A binder for this site on the TonB C-terminal domain-containing protein from Chryseobacterium has two kinds of chemistry to satisfy. A strand edge offers backbone hydrogen bonds, while the helical surface beside it mixes greasy side chains with polar and charged ones. Covering the greasy parts risks burying polar groups without a partner.

The target sequence: MKKYLLFILVFRAVSVAAQKDSTVVPGHQTMAVAESASTKPPEFPGGHRAFVTEVLKYFRTYPMVKAEIMSAKAVATFIVDTEGNMVDIKIESYEYKIVRDEFLRALKMVKTKWIPAEQDGKKVRNLMRQPLVFNLQ

The starting design, a 64-residue minibinder: MKVYAFFVGVFNDEDNFLVFIVPGKDEKDAKRRFREFKKRARKAAKAQGEKAHFEAFLFEWEED

Structure prediction before any mutation:
């Protein structure tokens, strides 16, 4: 059996900032477009890799190995608030409860403060999506 | 009996990533399997015009 590592499903955090719906009504698009140019996304100290690495450090793999989970997907959401804290952490979707529970626990263990999002020079709350694709080799 | 596994994040230059668990029968086997895994990951990344970066943790636990 040939096993190939496919570098296909590369997830990144998807910021659902306090962006206005620019497609609300015909003829009113221009307001929403102008505001997106001033948005600065939240940043984790050391970058996205440092964030993911910290989450992985707390993620306990034994329950998934024991349950023989060969692969799984989950997606978390959380808000980075204006103080840099991760709040309202939820698992938006999951395939296995055991993966959901571990992903949630690991995310809650992250205490490093984010650099908050900014819009027009002001700190704003920002919704983040963090997918996890887990594969047992 | 002890169980060994690497928990591995594989990142491209844009920090998009995948997560893998690489178990082994003992520590030596886990390290060998991880080394082989990295070779495969680098080859796959290169084929896509990407560079693979790794962050890995070796986990050890007792099996019931």

Every structure and outcome here is computed, and none is measured. Each trial makes one mutation in the binder and compares the variant with the current lead, the best design up to that point.

Problem: F57, on the binder's third strand, rests against target T53, L56 and K57. What does F57G do to binding?

Solution: Predicted binding is reduced, so F57 stays. The variant cannot be placed reliably on the target. Glycine removes the ring covering this helix and favors strands poorly, and either could contribute.

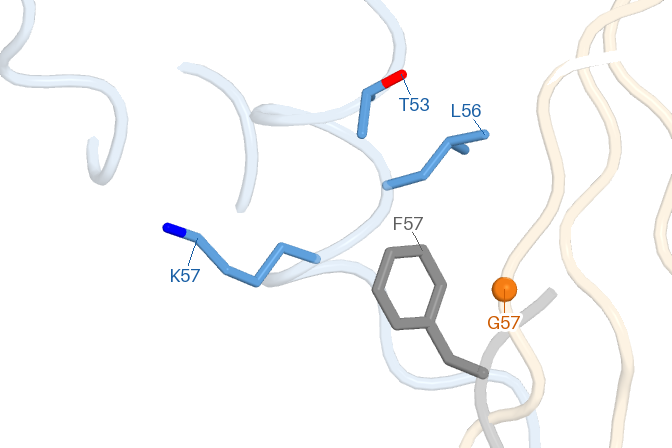
F57G beside target T53, L56 and K57, with the old side chain gray, the new residue orange and the target blue. These views use one predicted model apiece and draw its polar contacts as dashes; only those that persist from model to model count as bonds in the text.

Problem: F17, on the second strand, touches target V52 and Q130. Is F17Y a good idea or a bad one?

Solution: A good one: predicted affinity rises, and this becomes the current lead. Y17 keeps the V52 contact and hydrogen-bonds to target Q130 and the backbone of P131. Tyrosine seems suited to this boundary between greasy and polar surface.

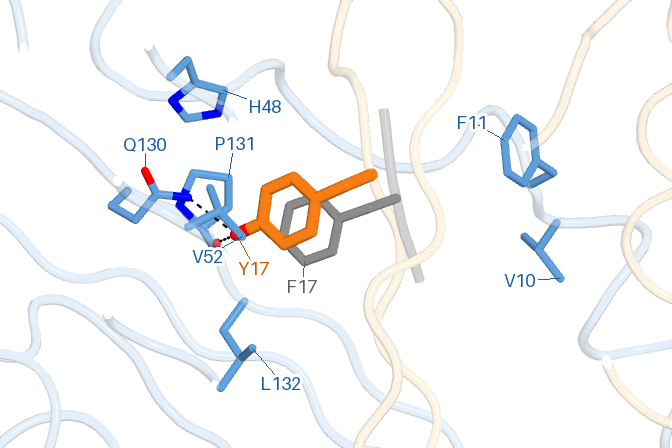
F17Y with target V52, Q130 and P131.

Problem: Second-strand I21 packs against target T61, F134 and L136, and its backbone pairs with N135 and Q137. A colleague expects I21F to bind more poorly. Is that so?

Solution: Yes, according to the prediction, and I21 stays. No dependable binding arrangement emerges. The larger ring may crowd its neighbors and disturb the strand pairing.

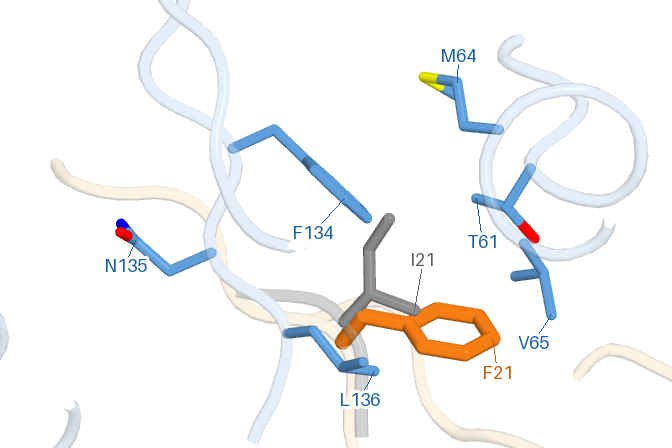
I21F among target T61, F134, N135 and L136.

Problem: A41, in the binder's helix, has no steady target contact. Does the binder attach better after A41N?

Solution: No, it is predicted to attach less well, and A41 stays. Its placement becomes uncertain, so contacts offer no explanation. Asparagine may simply suit the helix less than alanine does.

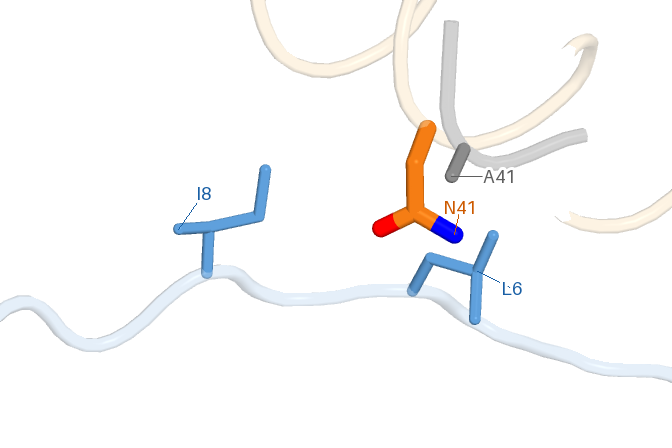
A41N near target L6 and I8.

Problem: V22, on the second strand, touches target Q137. How would you sum up the effect of V22E?

Solution: Predicted binding is greatly reduced, so V22 stays. The modelled complex has no trustworthy arrangement. A charge in place of a greasy, strand-favoring residue may unsettle the fold beside the paired backbones.

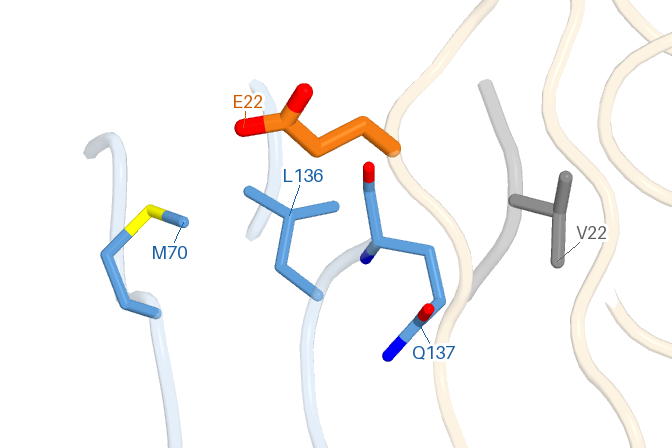
V22E overlaid on the earlier design's pose, with target M70, L136 and Q137.

Problem: The binder's F59, on the third strand, only grazes target L56, K57, F59 and T61. F59E: good idea or bad?

Solution: Good: computed affinity rises, and E59 joins the current lead. It lies against target R60 and T61, hydrogen-bonding to both the side chain and backbone of T61. Glutamate probably satisfies polar groups that the ring cannot. Elsewhere, binder V10, N12 and R40 gain contacts with target L9, R49 and F7, respectively.

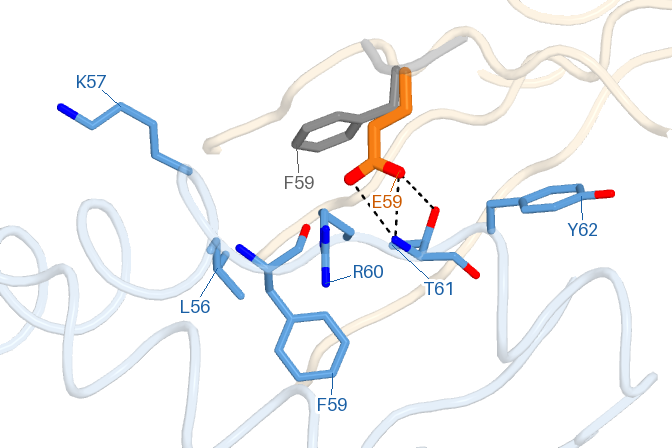
F59E with target F59, R60, T61 and Y62.

Problem: The binder's F7, on the first strand, sits against target L56, F59 and T61. Is a colleague right to suspect that F7I weakens binding?

Solution: No, predicted binding is far stronger, and I7 is carried forward. It touches the same residues, while binder N12 loses its backbone hydrogen bond to target R49. Contacts alone do not explain the gain; a compact, branched side chain may fit better and stabilize the strand.

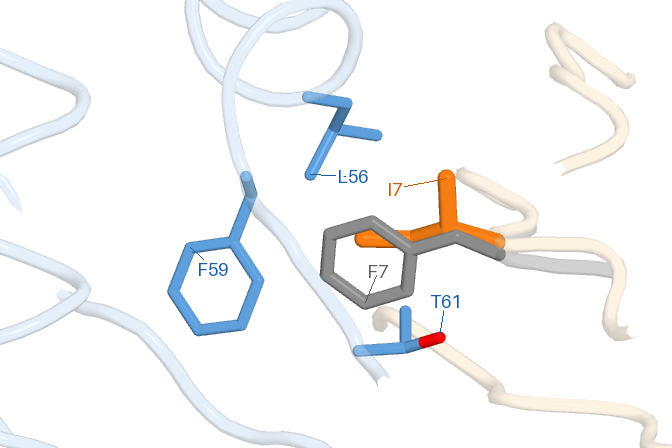
F7I against target L56, F59 and T61.

Problem: E55, on the third strand, lies against target R49 and T53. Could you say whether E55N improves attachment?

Solution: Modelled attachment is about as before, and the current lead stands. N55 hydrogen-bonds to T53 but gives up the R49 contact, possibly an even trade.

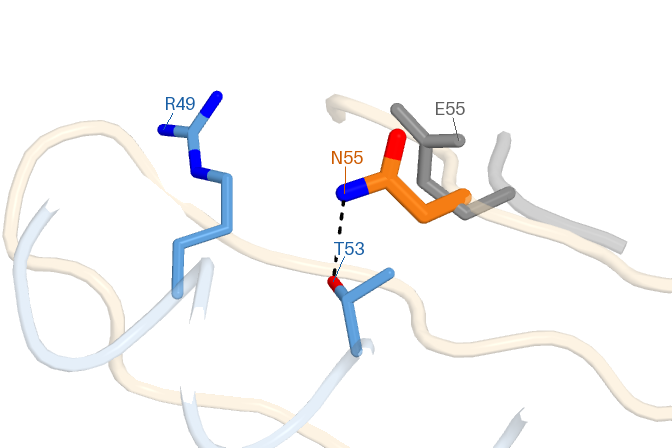
E55N beside target R49 and T53.

Problem: The binder's F11, on the first strand, meets target R49 and V52. What is the binding consequence of F11W?

Solution: Predicted binding falls, so phenylalanine stays. W11 keeps both contacts and adds target H48, but binder D15 and H53 lose target R49, and binder L18 loses target V133. The bigger ring seems to gain its reach at its neighbors' expense.

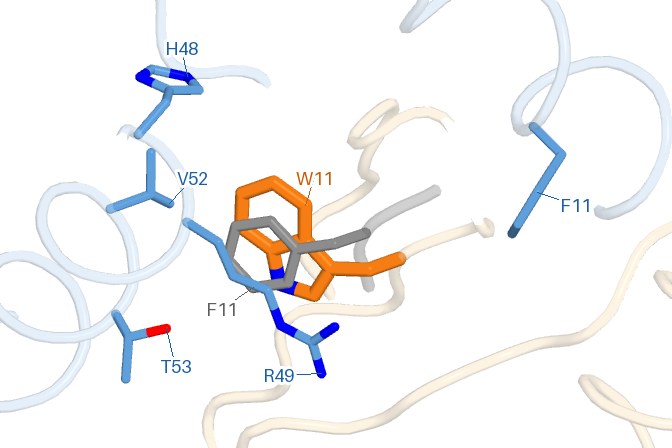
F11W with target H48, R49 and V52.

Problem: Back at binder E55, next to target R49 and T53, is E55H a good move or a bad one?

Solution: Neither, really. Predicted binding holds steady, and E55 stays. Histidine touches the same pair, and binder N12 regains its backbone hydrogen bond to R49. A negative charge appears dispensable here.

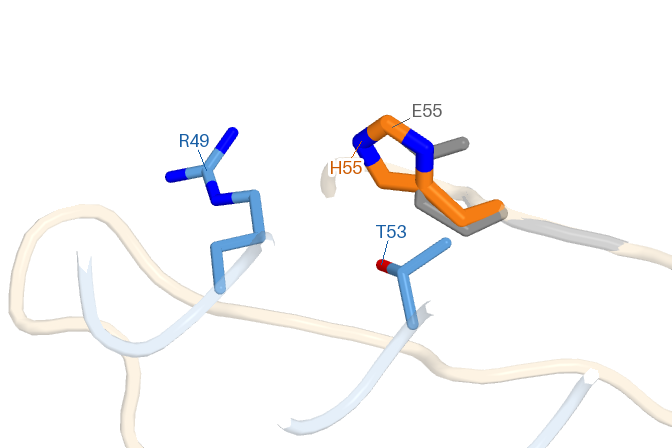
E55H beside target R49 and T53.

Problem: Binder E59 touches target R60 and hydrogen-bonds to T61. Does E59V bind more poorly, as a colleague thinks?

Solution: Yes, the prediction agrees, and E59 stays. Valine touches T61 but loses R60 and the hydrogen bonds, although binder I21 gains target M64. With both valine and phenylalanine ranking below glutamate, polar bonding is the likely advantage.

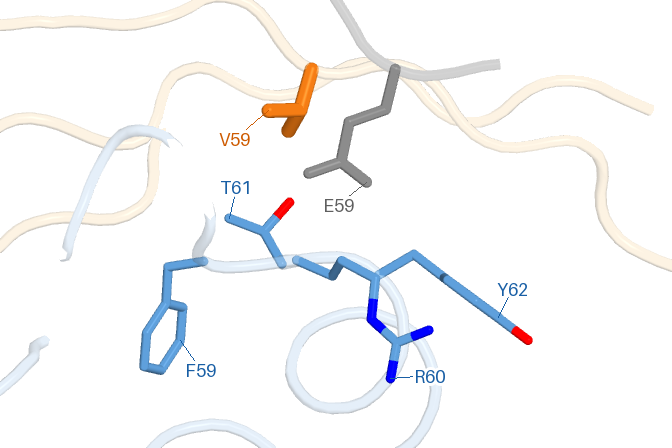
E59V near target R60, T61 and Y62.

Problem: W61, on the third strand, lies against target Y62 and V65. Does W61D make the binder hold on better?

Solution: No, its predicted hold is weaker, and W61 stays. Aspartate keeps Y62 but loses V65. A short, charged side chain is probably a poor cover for this greasy patch.

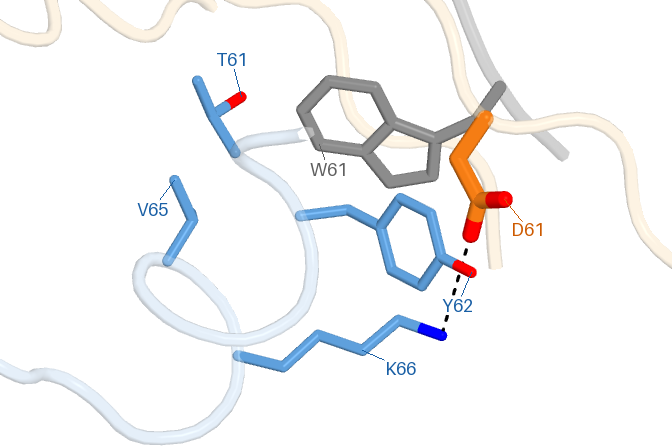
W61D with target Y62, V65 and K66.

Problem: N16, on the second strand, touches the target's F11. In brief, what does N16E do to binding?

Solution: Predicted binding is essentially unaltered, so N16 stays. E16 only brushes target F7, and binder F20 loses its contact with that residue. These contacts with the target's loop may count for little.

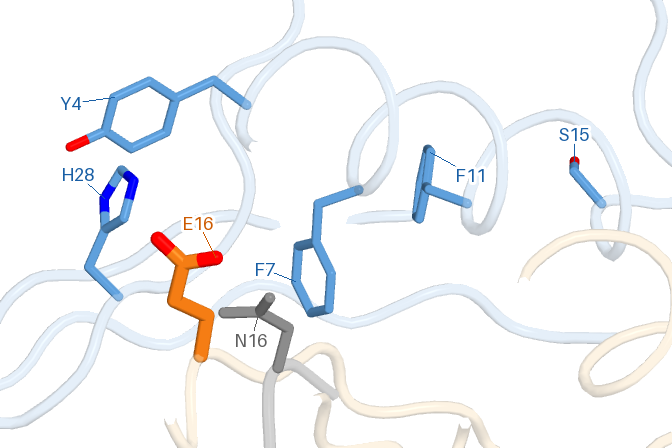
N16E near target F7, F11 and S15.

Problem: G9, on the first strand, makes only glancing contact with target L56. Is G9Y a good or bad idea?

Solution: Bad: predicted binding drops sharply, and G9 stays. Tyrosine reaches target R49, V52 and L56, but binder F11, L18 and H53 lose target V52, V133 and R49, respectively. Glycine probably leaves room for the target helix, whereas a ring acts as a wedge.

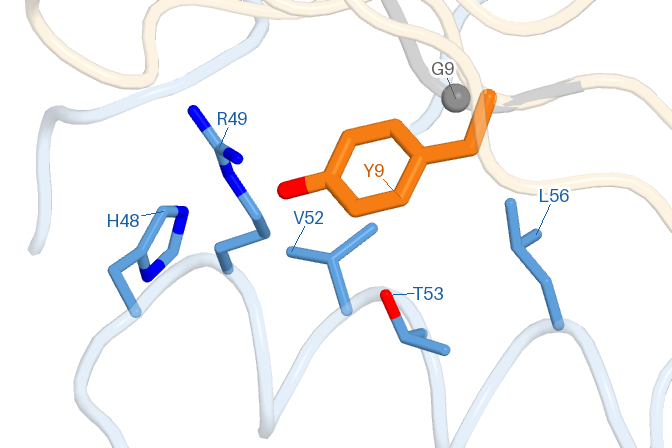
G9Y among target R49, V52 and L56.

Problem: V3, on the first strand, has no lasting target contact. A colleague predicts weaker binding for V3R. Do you agree?

Solution: No, computed binding is stronger, and R3 enters the current lead. Arginine just brushes target V65, while binder E59 gains a hydrogen bond to the backbone of target Y62. The benefit may therefore be indirect.

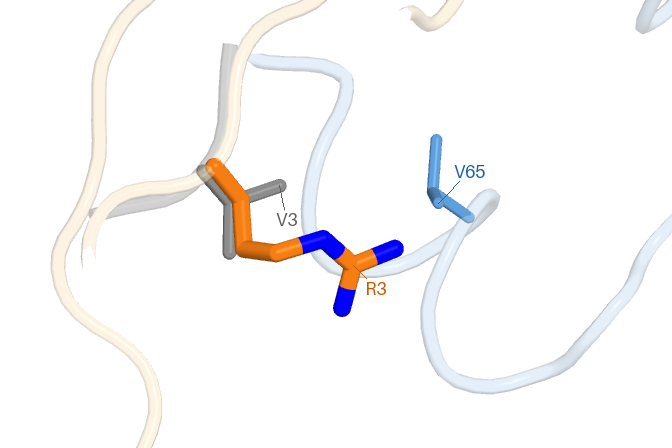
V3R near target V65.

Problem: E55D shortens the binder's acidic side chain that rests on target R49 and T53. Does it attach better?

Solution: No, predicted attachment is much the same, and E55 stays. D55 forms a salt bridge with R49 and a hydrogen bond to T53. Target R49 also gains a backbone hydrogen bond with binder F54 but loses binder H53. The new bonds may only repay the cost of displacing water.

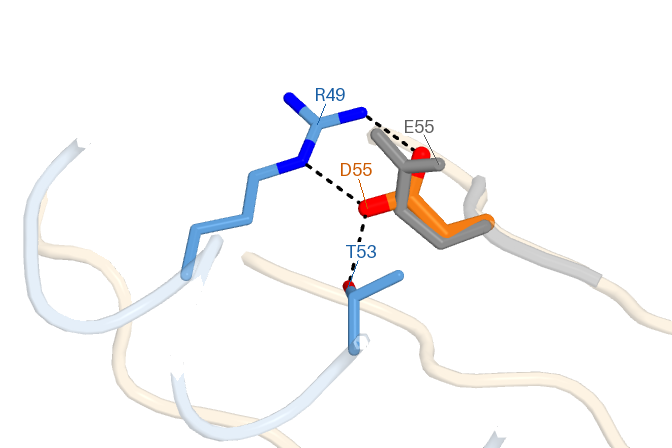
E55D beside target R49 and T53.

Problem: A44, in the binder's helix, touches target F7. What is the upshot of A44V for binding?

Solution: Little changes in the prediction, and A44 stays. Valine instead meets target Y4, L5 and I8. Binder L18 picks up target F7, and binder Q48 and E50 form polar contacts with target R12. This end of the target may be flexible enough to rearrange without much gain.

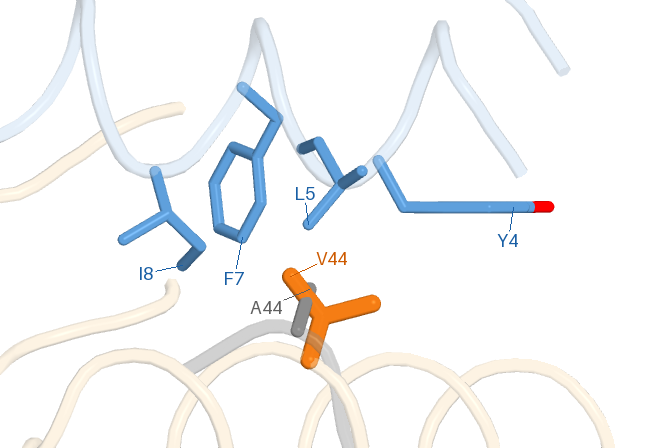
A44V with target Y4, L5, F7 and I8.

Problem: F54, on the third strand, makes no consistent target contact. F54L: good idea or bad?

Solution: Neither. Computed binding stays level, and F54 is kept. Leucine also lacks a steady target contact, and presumably fills a similar greasy role within the binder.

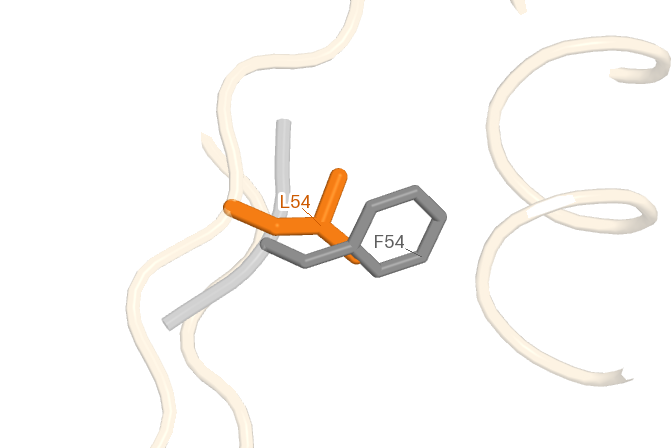
F54L, with no target residue close enough to draw.

Problem: E50, in a binder loop, has no regular partner on the target. Is a colleague right that E50I binds less well?

Solution: No, predicted binding is comparable, and E50 stays. Isoleucine reaches target F11, but a contact between two loops may be too mobile to add much.

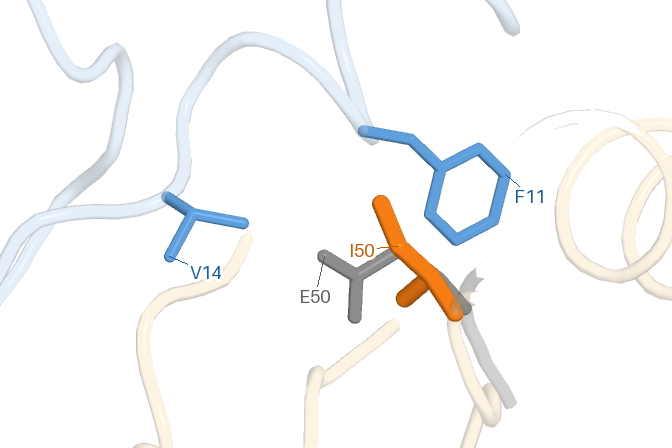
E50I near target F11 and V14.

The best design overall carries V3R/F7I/F17Y/F59E and is predicted to bind far better than the start. Its sequence: MKRYAFIVGVFNDEDNYLVFIVPGKDEKDAKRRFREFKKRARKAAKAQGEKAHFEAFLEEWEED

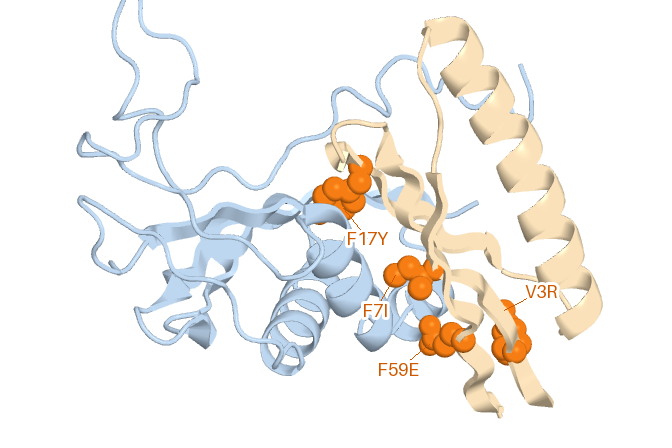
The final complex, with the target pale blue, the binder pale orange and side chains that differ from the start as orange spheres.

What does this target want from a binder? The predictions favor a strand that pairs with its edge, with the backbones of binder V19 and I21 bonding to target V133, N135 and Q137. Beside that, they favor greasy side chains of the proper size: isoleucine at binder positions 7 and 21, valine at 22, phenylalanine at 11 and 57 against the target helix, and tryptophan at 61 over target Y62 and V65. Binder G9 appears to supply necessary clearance.

Polar groups are favored at particular spots, with binder Y17 bonding to target Q130 and P131, and binder E59 to target T61 and Y62. Arginine at binder position 3 also helps, for less clear reasons. The substitutions tried at binder positions 16, 44, 50, 54 and 55 make little predicted difference, even when they add contacts.

On the binder, the predictions argue against extra bulk at 9, 11 or 21, glutamate at 22, asparagine at 41, a greasy residue at 59, and stripping the rings from 57 or 61.